A lone tyrosine marks this site, the only aromatic residue on a mostly helical surface of aliphatic, polar and acidic side chains. The target is a PIN domain-containing protein from Halobacteria, possibly a single domain of it, and the binder is a nanobody of 118 residues.

Target sequence: MVILDTQYLGALADQDEQARAKAGELRDSSAPLRVPTAVVWEAYTGVGNVASAEDADALRGLYERLVAARSPLDMTPEVARRAGELNGAHMRSDTRATLDGADSVVAAHGLLLNEAVLSNDSDFQDVDGLAVVTY

Starting nanobody: EVQLQASGGGLVQPGGSLRLSCAASGITVSFILLSWYRQAPGKQREVVATIIGEDITTYQDSVEGRFTISRDMAKNTVYLQMNSLKPEDTAVYFCNARRVFGNYQEYWGQGTQVTVSS

Structure prediction before any mutation:
């Protein structure tokens, strides 16, 4: 089981060759790809922030296609509490990266499920106990 | 730091063509939305064309069929090919990039003047 963050979803949308190769590798191993609903929220913030309805429709269609074949991870109260504590701890730290946007929720999913986060965003590597897969 | 450098503007006769370029540094043109905007004197800035991801494109109705947005991943450059130019296309043209993961971020290039007159 591998959890996708917004950075990886964006790379797939851009048809990045390494991101696509990694998706193929995971599909061949039958590893399910999971998409946190917090990542969907962050992606759709982008849909709401475009200048035209045409751009919004096109971007929405792209995200619908990318998410459609993948399992959602909902932010339950337990995930929200864990993410909030993690976010707060990183905000206080002099040495750990801040977990901006959906990052603290994505990390909380990974910790609670004992599943890896697939991302090239190095901020996840500051999270104690979180497995991170890069591509 | 992210920087967008637009170029290629100039003076052209009606019916002529120009190609605008927007060179990006500090990003790899992996932002999902790369757009050209324009602002005519006394008017608000308006989106003209957008490229989303690899090759999804949208256009303002008034330029569709005449303008083509494209990207060159090797050069980190976005282009606007403008054909069949009209006096109404006279404006300052700006490139724009939007980042939609992590923190929302938006970046603007410097403007390049396009003037279409006989």
């Amino acid at each position: 089981m591998v959890i996708l963050d917004t950075q990886y979803l964006g790379a797939l949308a851009d048809q990045d060759e390494q991101a696509r190769a990694k998706a193929g590798e995971l599909r061949d191993s039958s590893a399910p790809l999971r998409v946190p609903t917090a990542v969907v929220w962050e992606a759709y913030t982008g849909v709401g922030n475009v200048a035209s309805a045409e751009d919004a429709d096109a971007l929405r269609g792209l995200y619908e296609r990318l998410v459609a074949a993948r399992s959602p991870l909902d932010m339950t109260p337990e995930v929200a509490r864990r993410a909030g504590e993690l976010n707060g701890a990183h905000m206080r730290s002099d040495t750990r990266a801040t977990l901006d946007g959906a990052d603290s929720v994505v990390a909380a999913h990974g910790l609670l499920l004992n599943e890896a986060v697939l991302s090239n965003d190095s901020d996840f590597q500051d999270v104690d106990g979180l497995a991170v897969v890069t591509y | 730091e992210v920087q967008l450098q637009a170029s290629g503007g100039g003076l052209v006769q009606p019916g002529g063509s120009l190609r605008l370029s927007c060179a990006a540094s500090g990003i790899t043109v992996s932002f999902i939305l790369l757009s050209w905007y324009r602002q005519a004197p006394g008017k608000q800035r308006e989106v003209v064309a957008t490229i989303i991801g690899e090759d999804i494109t949208t256009y303002q109705d008034s330029v569709e069929g005449r303008f083509t947005i494209s990207r060159d991943m090797a050069k980190n450059t976005v282009y606007l090919q403008m054909n069949s130019l009209k006096p109404e296309d006279t404006a300052v043209y700006f490139c724009n990039a939007r980042r939609v993961f992590g923190n929302y971020q938006e970046y603007w290039g410097q403007g390049t003047q396009v003037t279409v007159s006989s």

Numbering runs sequentially along each chain and follows no antibody scheme. All structures and binding effects described here come from computation, and none is measured.

At the start, the binder's CDR1 rests L33 on target V50. In CDR2, T50 and T58 hydrogen-bond to target D55, while I52 and I56 lie against target L59 and L62. CDR3 reaches target T6, E42 and N49. Each mutant is built from and compared with the parent, meaning the best design so far, and substitutions always refer to the binder.

## Mutant 1: position 100

Relative to the parent, V to I at position 100 gives an equivalent predicted binder. This CDR3 valine only grazes target E42, G46 and Y63, whereas the longer isoleucine packs against target L59. The new nonpolar contact brings no evident advantage, and valine stays.

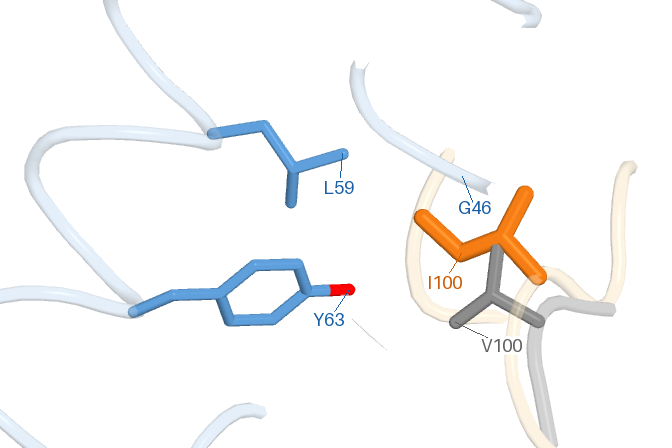
V to I at position 100 beside target G46, L59 and Y63, with the old side chain gray, the new one orange and target residues blue. In every panel, a dashed line is a polar contact in that particular model; only those that persist from model to model count as bonds in the text.

## Mutant 2: position 33

The predicted outcome for G in place of L at position 33 is a large loss. Glycine removes the CDR1 side chain that covers target V50, and the complex can no longer be modelled reliably. Lost nonpolar bulk and a more flexible backbone may both contribute. Leucine is kept.

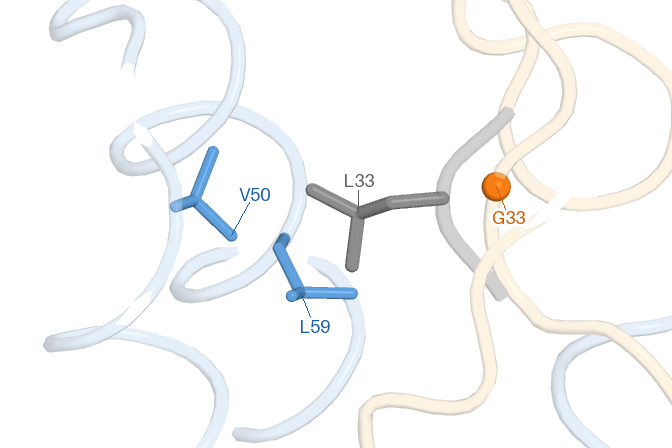
L to G at position 33, with target V50 and L59.

## Mutant 3: position 30

Changing S to T at position 30 lowers predicted affinity. The CDR1 serine merely brushes target D14, and the threonine mutant has no dependable binding arrangement. So slight a contact does not explain the loss, and serine remains.

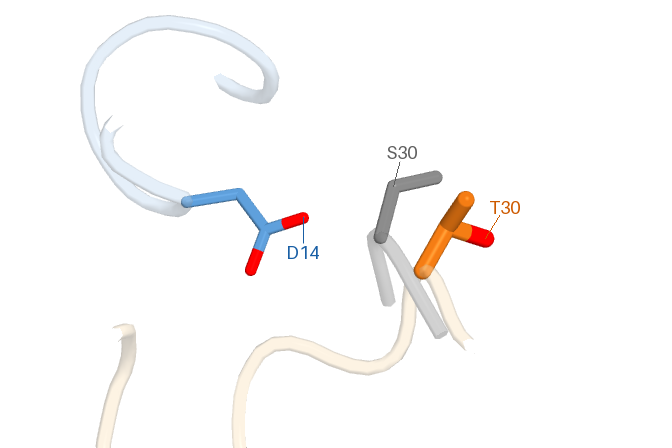
S to T at position 30, near target D14.

## Mutant 4: position 32

Grafting I to F at position 32 onto the parent loosens its modelled grip. Neither side chain makes lasting contact with the target, although binder F31 now meets target A11 and binder V100 meets target L59. The ring may act indirectly by reshaping CDR1. It is not retained.

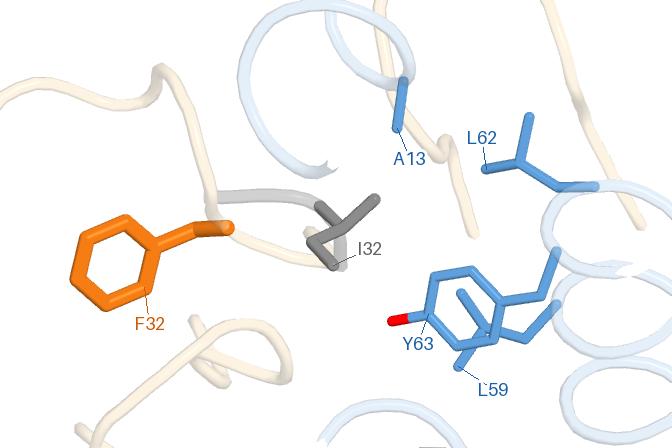
I to F at position 32, with target A13, L59, L62 and Y63.

## Mutant 5: position 50

When T to I at position 50 enters the binder, predicted affinity falls sharply. This CDR2 threonine both packs against target D55 and hydrogen-bonds to it; with isoleucine, the placement of the binder becomes uncertain. A hydrocarbon cannot replace the hydroxyl and would probably leave the carboxylate short of a partner. Threonine stays.

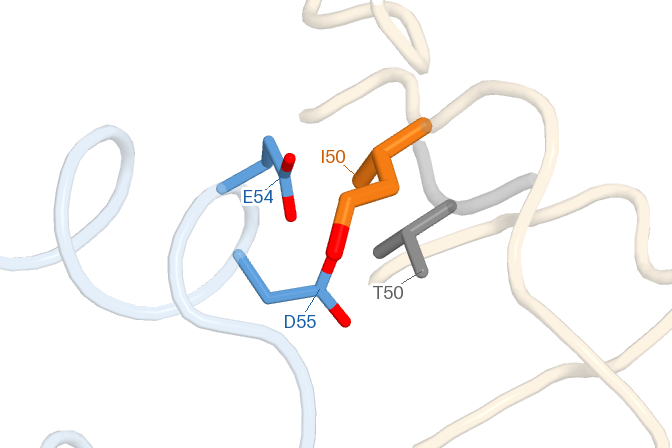
T to I at position 50, with target E54 and D55.

## Mutant 6: position 33

Compared with the parent, L to W at position 33 makes a much poorer predicted binder. The leucine's fit against target V50 gives way to a complex with no trustworthy geometry. The indole is probably too bulky for this space, and the parent stands.

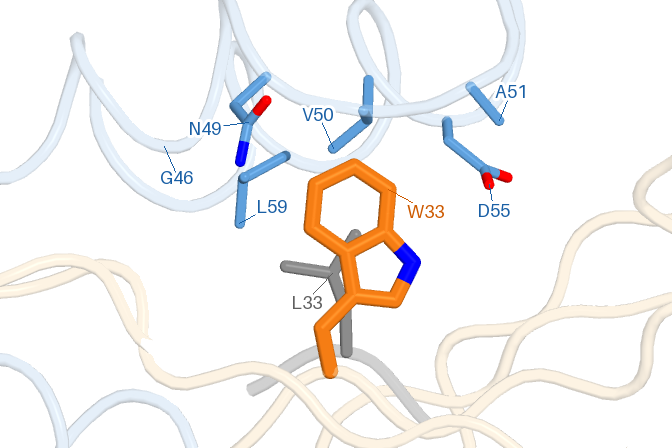
L to W at position 33, laid onto the parent's pose, with target G46, N49, V50, A51, D55 and L59.

## Mutant 7: positions 29 and 54

For V to L at position 29 together with E to A at position 54, the computed outcome is a gain. In CDR1, position 29 loses its faint contact with target D14. In CDR2, the glutamate only skims target D14 and Q15, but alanine packs on both and forms a backbone-to-backbone hydrogen bond with target A13. Elsewhere, binder F101 reaches target L9, and binder D61 no longer sits close to the like charge of target E54.

Removing a carboxylate beside target D14 plausibly lets CDR2 settle closer, though the two substitutions cannot be credited separately. Both pass into the new parent.

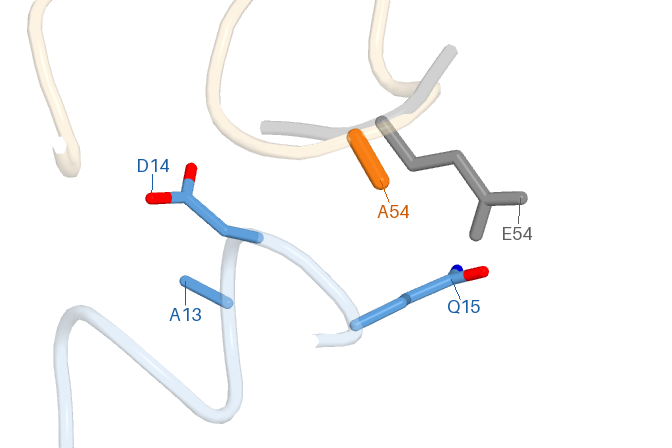
E to A at position 54, with target A13, D14 and Q15.

## Mutant 8: positions 31 and 56

Together, F to L at position 31 and I to L at position 56 lower predicted affinity. The CDR1 phenylalanine lies against target G10, A13, L62 and Y63, and its backbone hydrogen-bonds to target D14. Leucine keeps only G10 and Y63. In CDR2, position 56 shifts from target L62 to A58.

Binder S30 gains a hydrogen bond to target D14, but binder F101 loses target L9, G10 and A43. Thinner nonpolar packing is a likely cause, and neither substitution is kept.

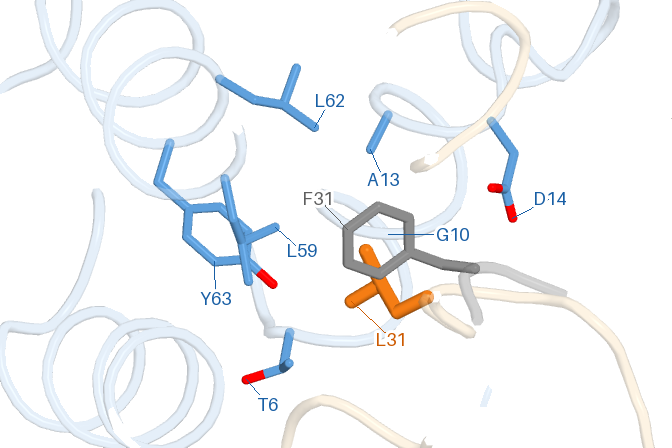
F to L at position 31, with target T6, G10, A13, D14, L59, L62 and Y63.

## Mutant 9: position 31

Introducing F to I at position 31 alone weakens the parent's predicted hold. The backbone bond to target D14 survives, but of the ring's packing partners only target G10 remains. A branched chain apparently cannot span the surface from A13 to L62 and Y63 as a flat ring does. Phenylalanine stays.

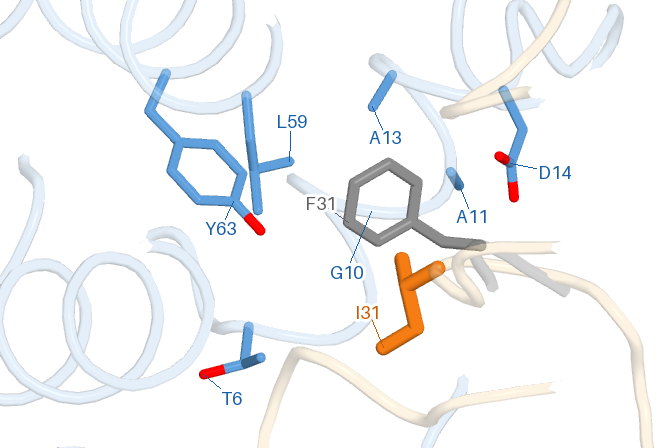
F to I at position 31, with target T6, G10, A11, A13, D14, L59 and Y63.

## Mutant 10: positions 53 and 58

With G to R at position 53 and T to S at position 58, both in CDR2, predicted affinity drops steeply. In the parent, the glycine lightly touches target A13 and D14, while the threonine packs on target E54 and hydrogen-bonds to target D55. The mutant finds no convincing position on the target. Arginine may crowd the helix, and serine lacks a methyl for packing, but their shares are unknown. Both are discarded.

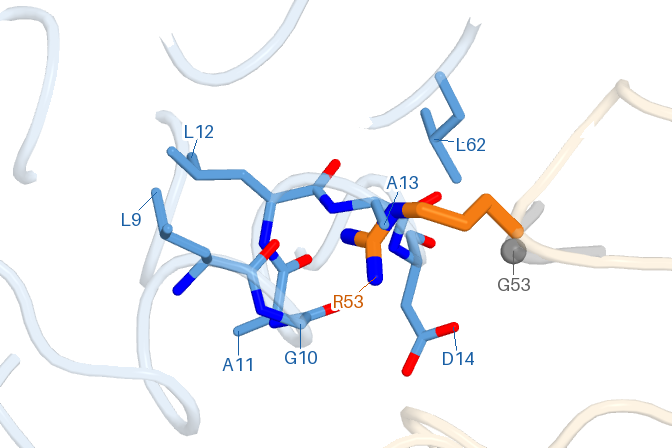
G to R at position 53, laid onto the parent's pose, with target L9 through D14 and L62.

## Mutant 11: positions 53 and 101

Relative to the parent, G to A at position 53 with F to M at position 101 yields a poorer predicted binder. The new methyl meets target A13, but neighboring binder A54 loses its packing on target D14. In CDR3, methionine keeps the ring's contacts with target T6, A43 and Y63 while giving up L9 and G10. Crowding at 53, reduced coverage at 101, or both could be responsible. The parent is unchanged.

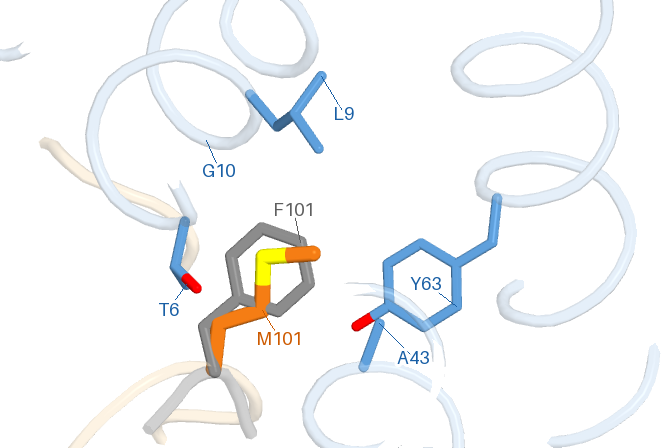
F to M at position 101, with target T6, L9, G10, A43 and Y63.

## Mutant 12: position 31

The computed result of F to W at position 31 is a large loss. Tryptophan retains target G10 and the backbone bond to target D14, but meets target Q7 in place of A13, L62 and Y63. Aromatic character alone seems insufficient, since the larger ring misses the nonpolar patch that phenylalanine covers. It is not adopted.

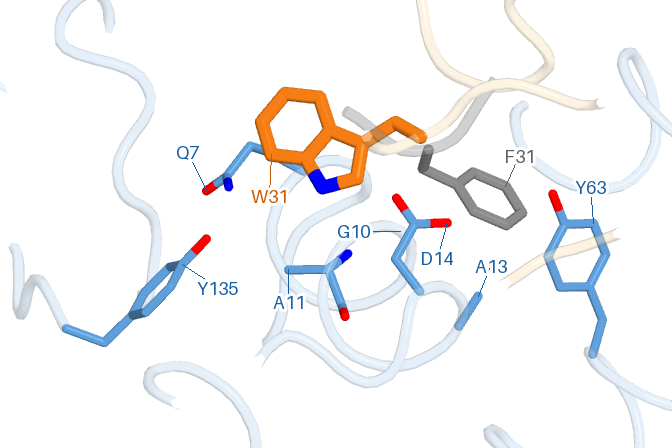
F to W at position 31, with target Q7, G10, A11, A13, D14, Y63 and Y135.

## Mutant 13: position 98

Changing R to H at position 98 raises predicted affinity greatly. In the current parent, this CDR3 arginine makes only glancing contact with target N49, V50 and A51. Histidine packs against N49 and hydrogen-bonds to it, as suits a compact polar ring beside an amide.

The rest of the loop adjusts: binder Y104 gains a hydrogen bond to the backbone of target E42, and binder F101 trades target L9, G10 and A43 for E42. The benefit may therefore reflect a better seating of CDR3 as a whole. This mutant becomes the parent.

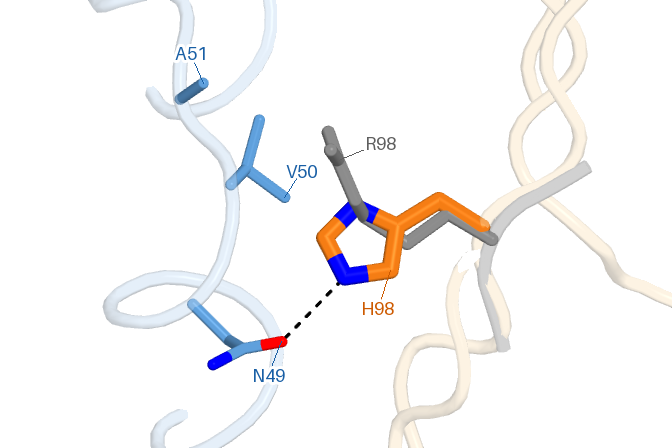
R to H at position 98, with target N49, V50 and A51.

## Mutant 14: positions 33 and 55

Grafting L to F at position 33 and D to N at position 55 onto the parent greatly loosens its modelled grip. The leucine packs on target V50, and the CDR2 aspartate hydrogen-bonds to target Q15; the mutant gives no reliable complex. An oversized ring at 33 would agree with the tryptophan result, but the lost charge may also matter. Neither is carried forward.

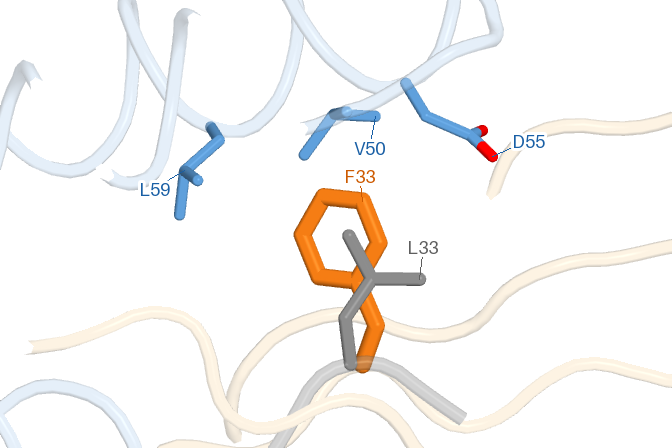
L to F at position 33, with target V50, D55 and L59.

## Mutant 15: position 54

When A to Y at position 54 enters the binder, predicted affinity holds. Tyrosine preserves the backbone bond to target A13 and the packing on target D14 and Q15. Binder F101 gains target Q7, while binder I52 loses target A58 and L59, and binder D55 loses its bond to target Q15. The position seems to accept uncharged side chains of very different sizes. Alanine remains.

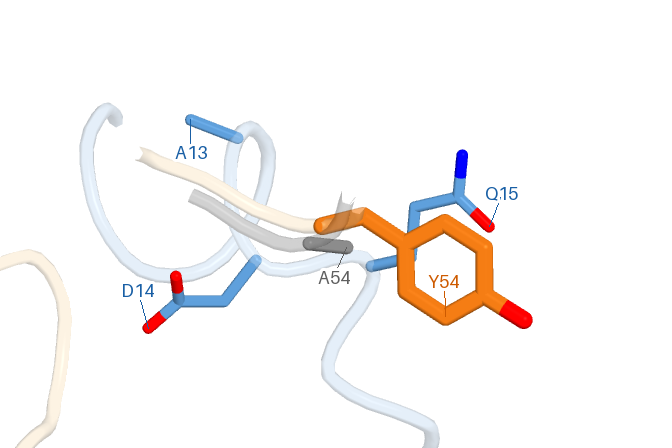
A to Y at position 54, with target A13, D14 and Q15.

## Mutant 16: position 33

Against the parent, L to A at position 33 makes a far poorer predicted binder. Alanine keeps no stable contact with the target. Binder H98 loses its hydrogen bond to target N49, and binder I52 slips from target A58 and L59 to target D55. New contacts of binder F31 with target D14 and binder I56 with target A58 do not compensate. The leucine's bulk probably helps hold the surrounding interface in register, and it stays.

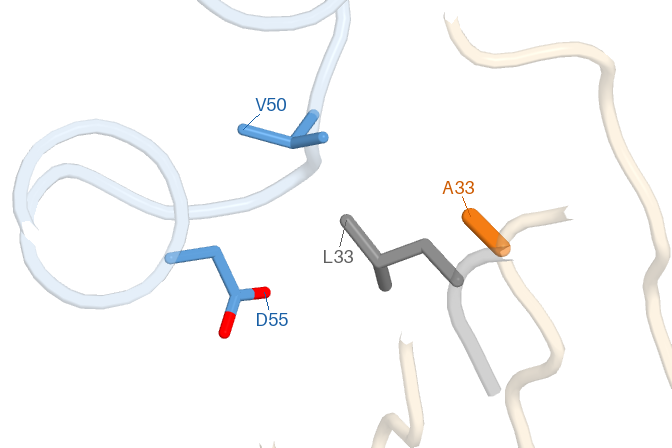
L to A at position 33, with target V50 and D55.

## Mutant 17: position 33

For L to I at position 33, the predicted outcome is essentially no change. Isoleucine only grazes target V50 and L59, where leucine packs on V50. This suggests that an aliphatic side chain of the same volume matters more than the exact contact. The parent keeps leucine.

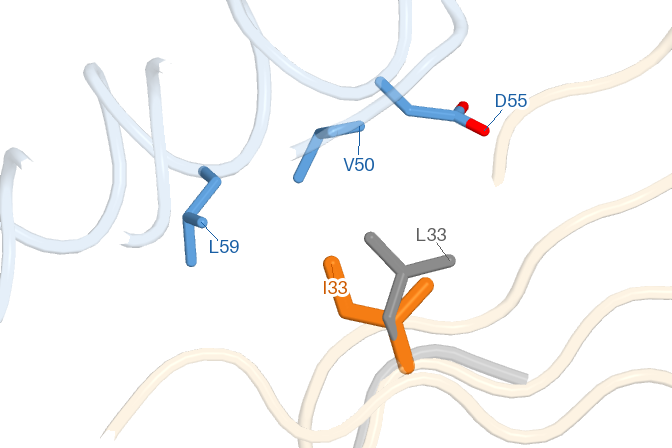
L to I at position 33, with target V50, D55 and L59.

## Mutant 18: positions 31 and 55

Combining F to Y at position 31 with D to T at position 55 lowers predicted affinity. Tyrosine keeps the packing on target G10, A13 and Y63 and the backbone bond to target D14. It adds a hydrogen bond to Y63 but loses target L62. Threonine reduces the hydrogen bond with target Q15 to a faint touch. Either loss could outweigh the new bond, and neither substitution is kept.

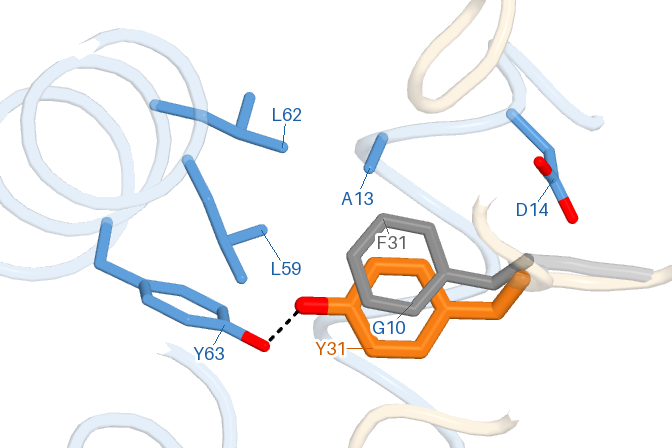
F to Y at position 31, with target G10, A13, D14, L59, L62 and Y63.

## What the target favors

The best design is mutant 13, which carries V to L at position 29, E to A at position 54 and R to H at position 98. Its interface is modelled with confidence, and it is predicted to bind far better than the starting nanobody.

Final nanobody: EVQLQASGGGLVQPGGSLRLSCAASGITLSFILLSWYRQAPGKQREVVATIIGADITTYQDSVEGRFTISRDMAKNTVYLQMNSLKPEDTAVYFCNAHRVFGNYQEYWGQGTQVTVSS

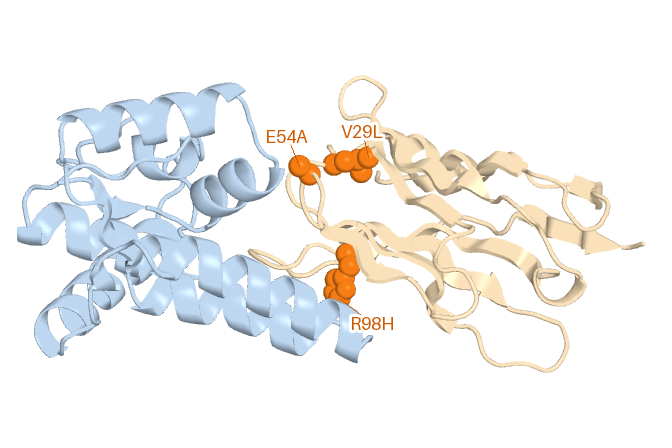
The whole final complex, with the target pale blue, the binder pale orange and side chains that differ from the start as orange spheres.

The predictions favor closely sized nonpolar side chains in CDR1: phenylalanine at 31 across target G10, A13, L62 and Y63, and leucine or isoleucine at 33 beside target V50. In CDR2, they favor threonine at 50 for target D55 and an uncharged residue at 54, whose backbone pairs with target A13. In CDR3, they strongly favor histidine over arginine at 98, against target N49.

Other binder contacts support these, though their individual worth is not isolated. I52, I56 and V100 cover the nonpolar stretch of target A58, L59 and L62. Binder T58 bonds to target D55, binder D55 bonds to target Q15, and framework R71 forms a salt bridge with target D14. F101, G102 and Y104 of the binder gather around target E42.

The predictions argue against tiny or aromatic residues at 33, aliphatic or larger replacements at 31, isoleucine at 50, and even modest enlargement at 30 or 32. More tentatively, since the evidence comes from paired substitutions, they disfavor any side chain at 53 and a negative charge at 54.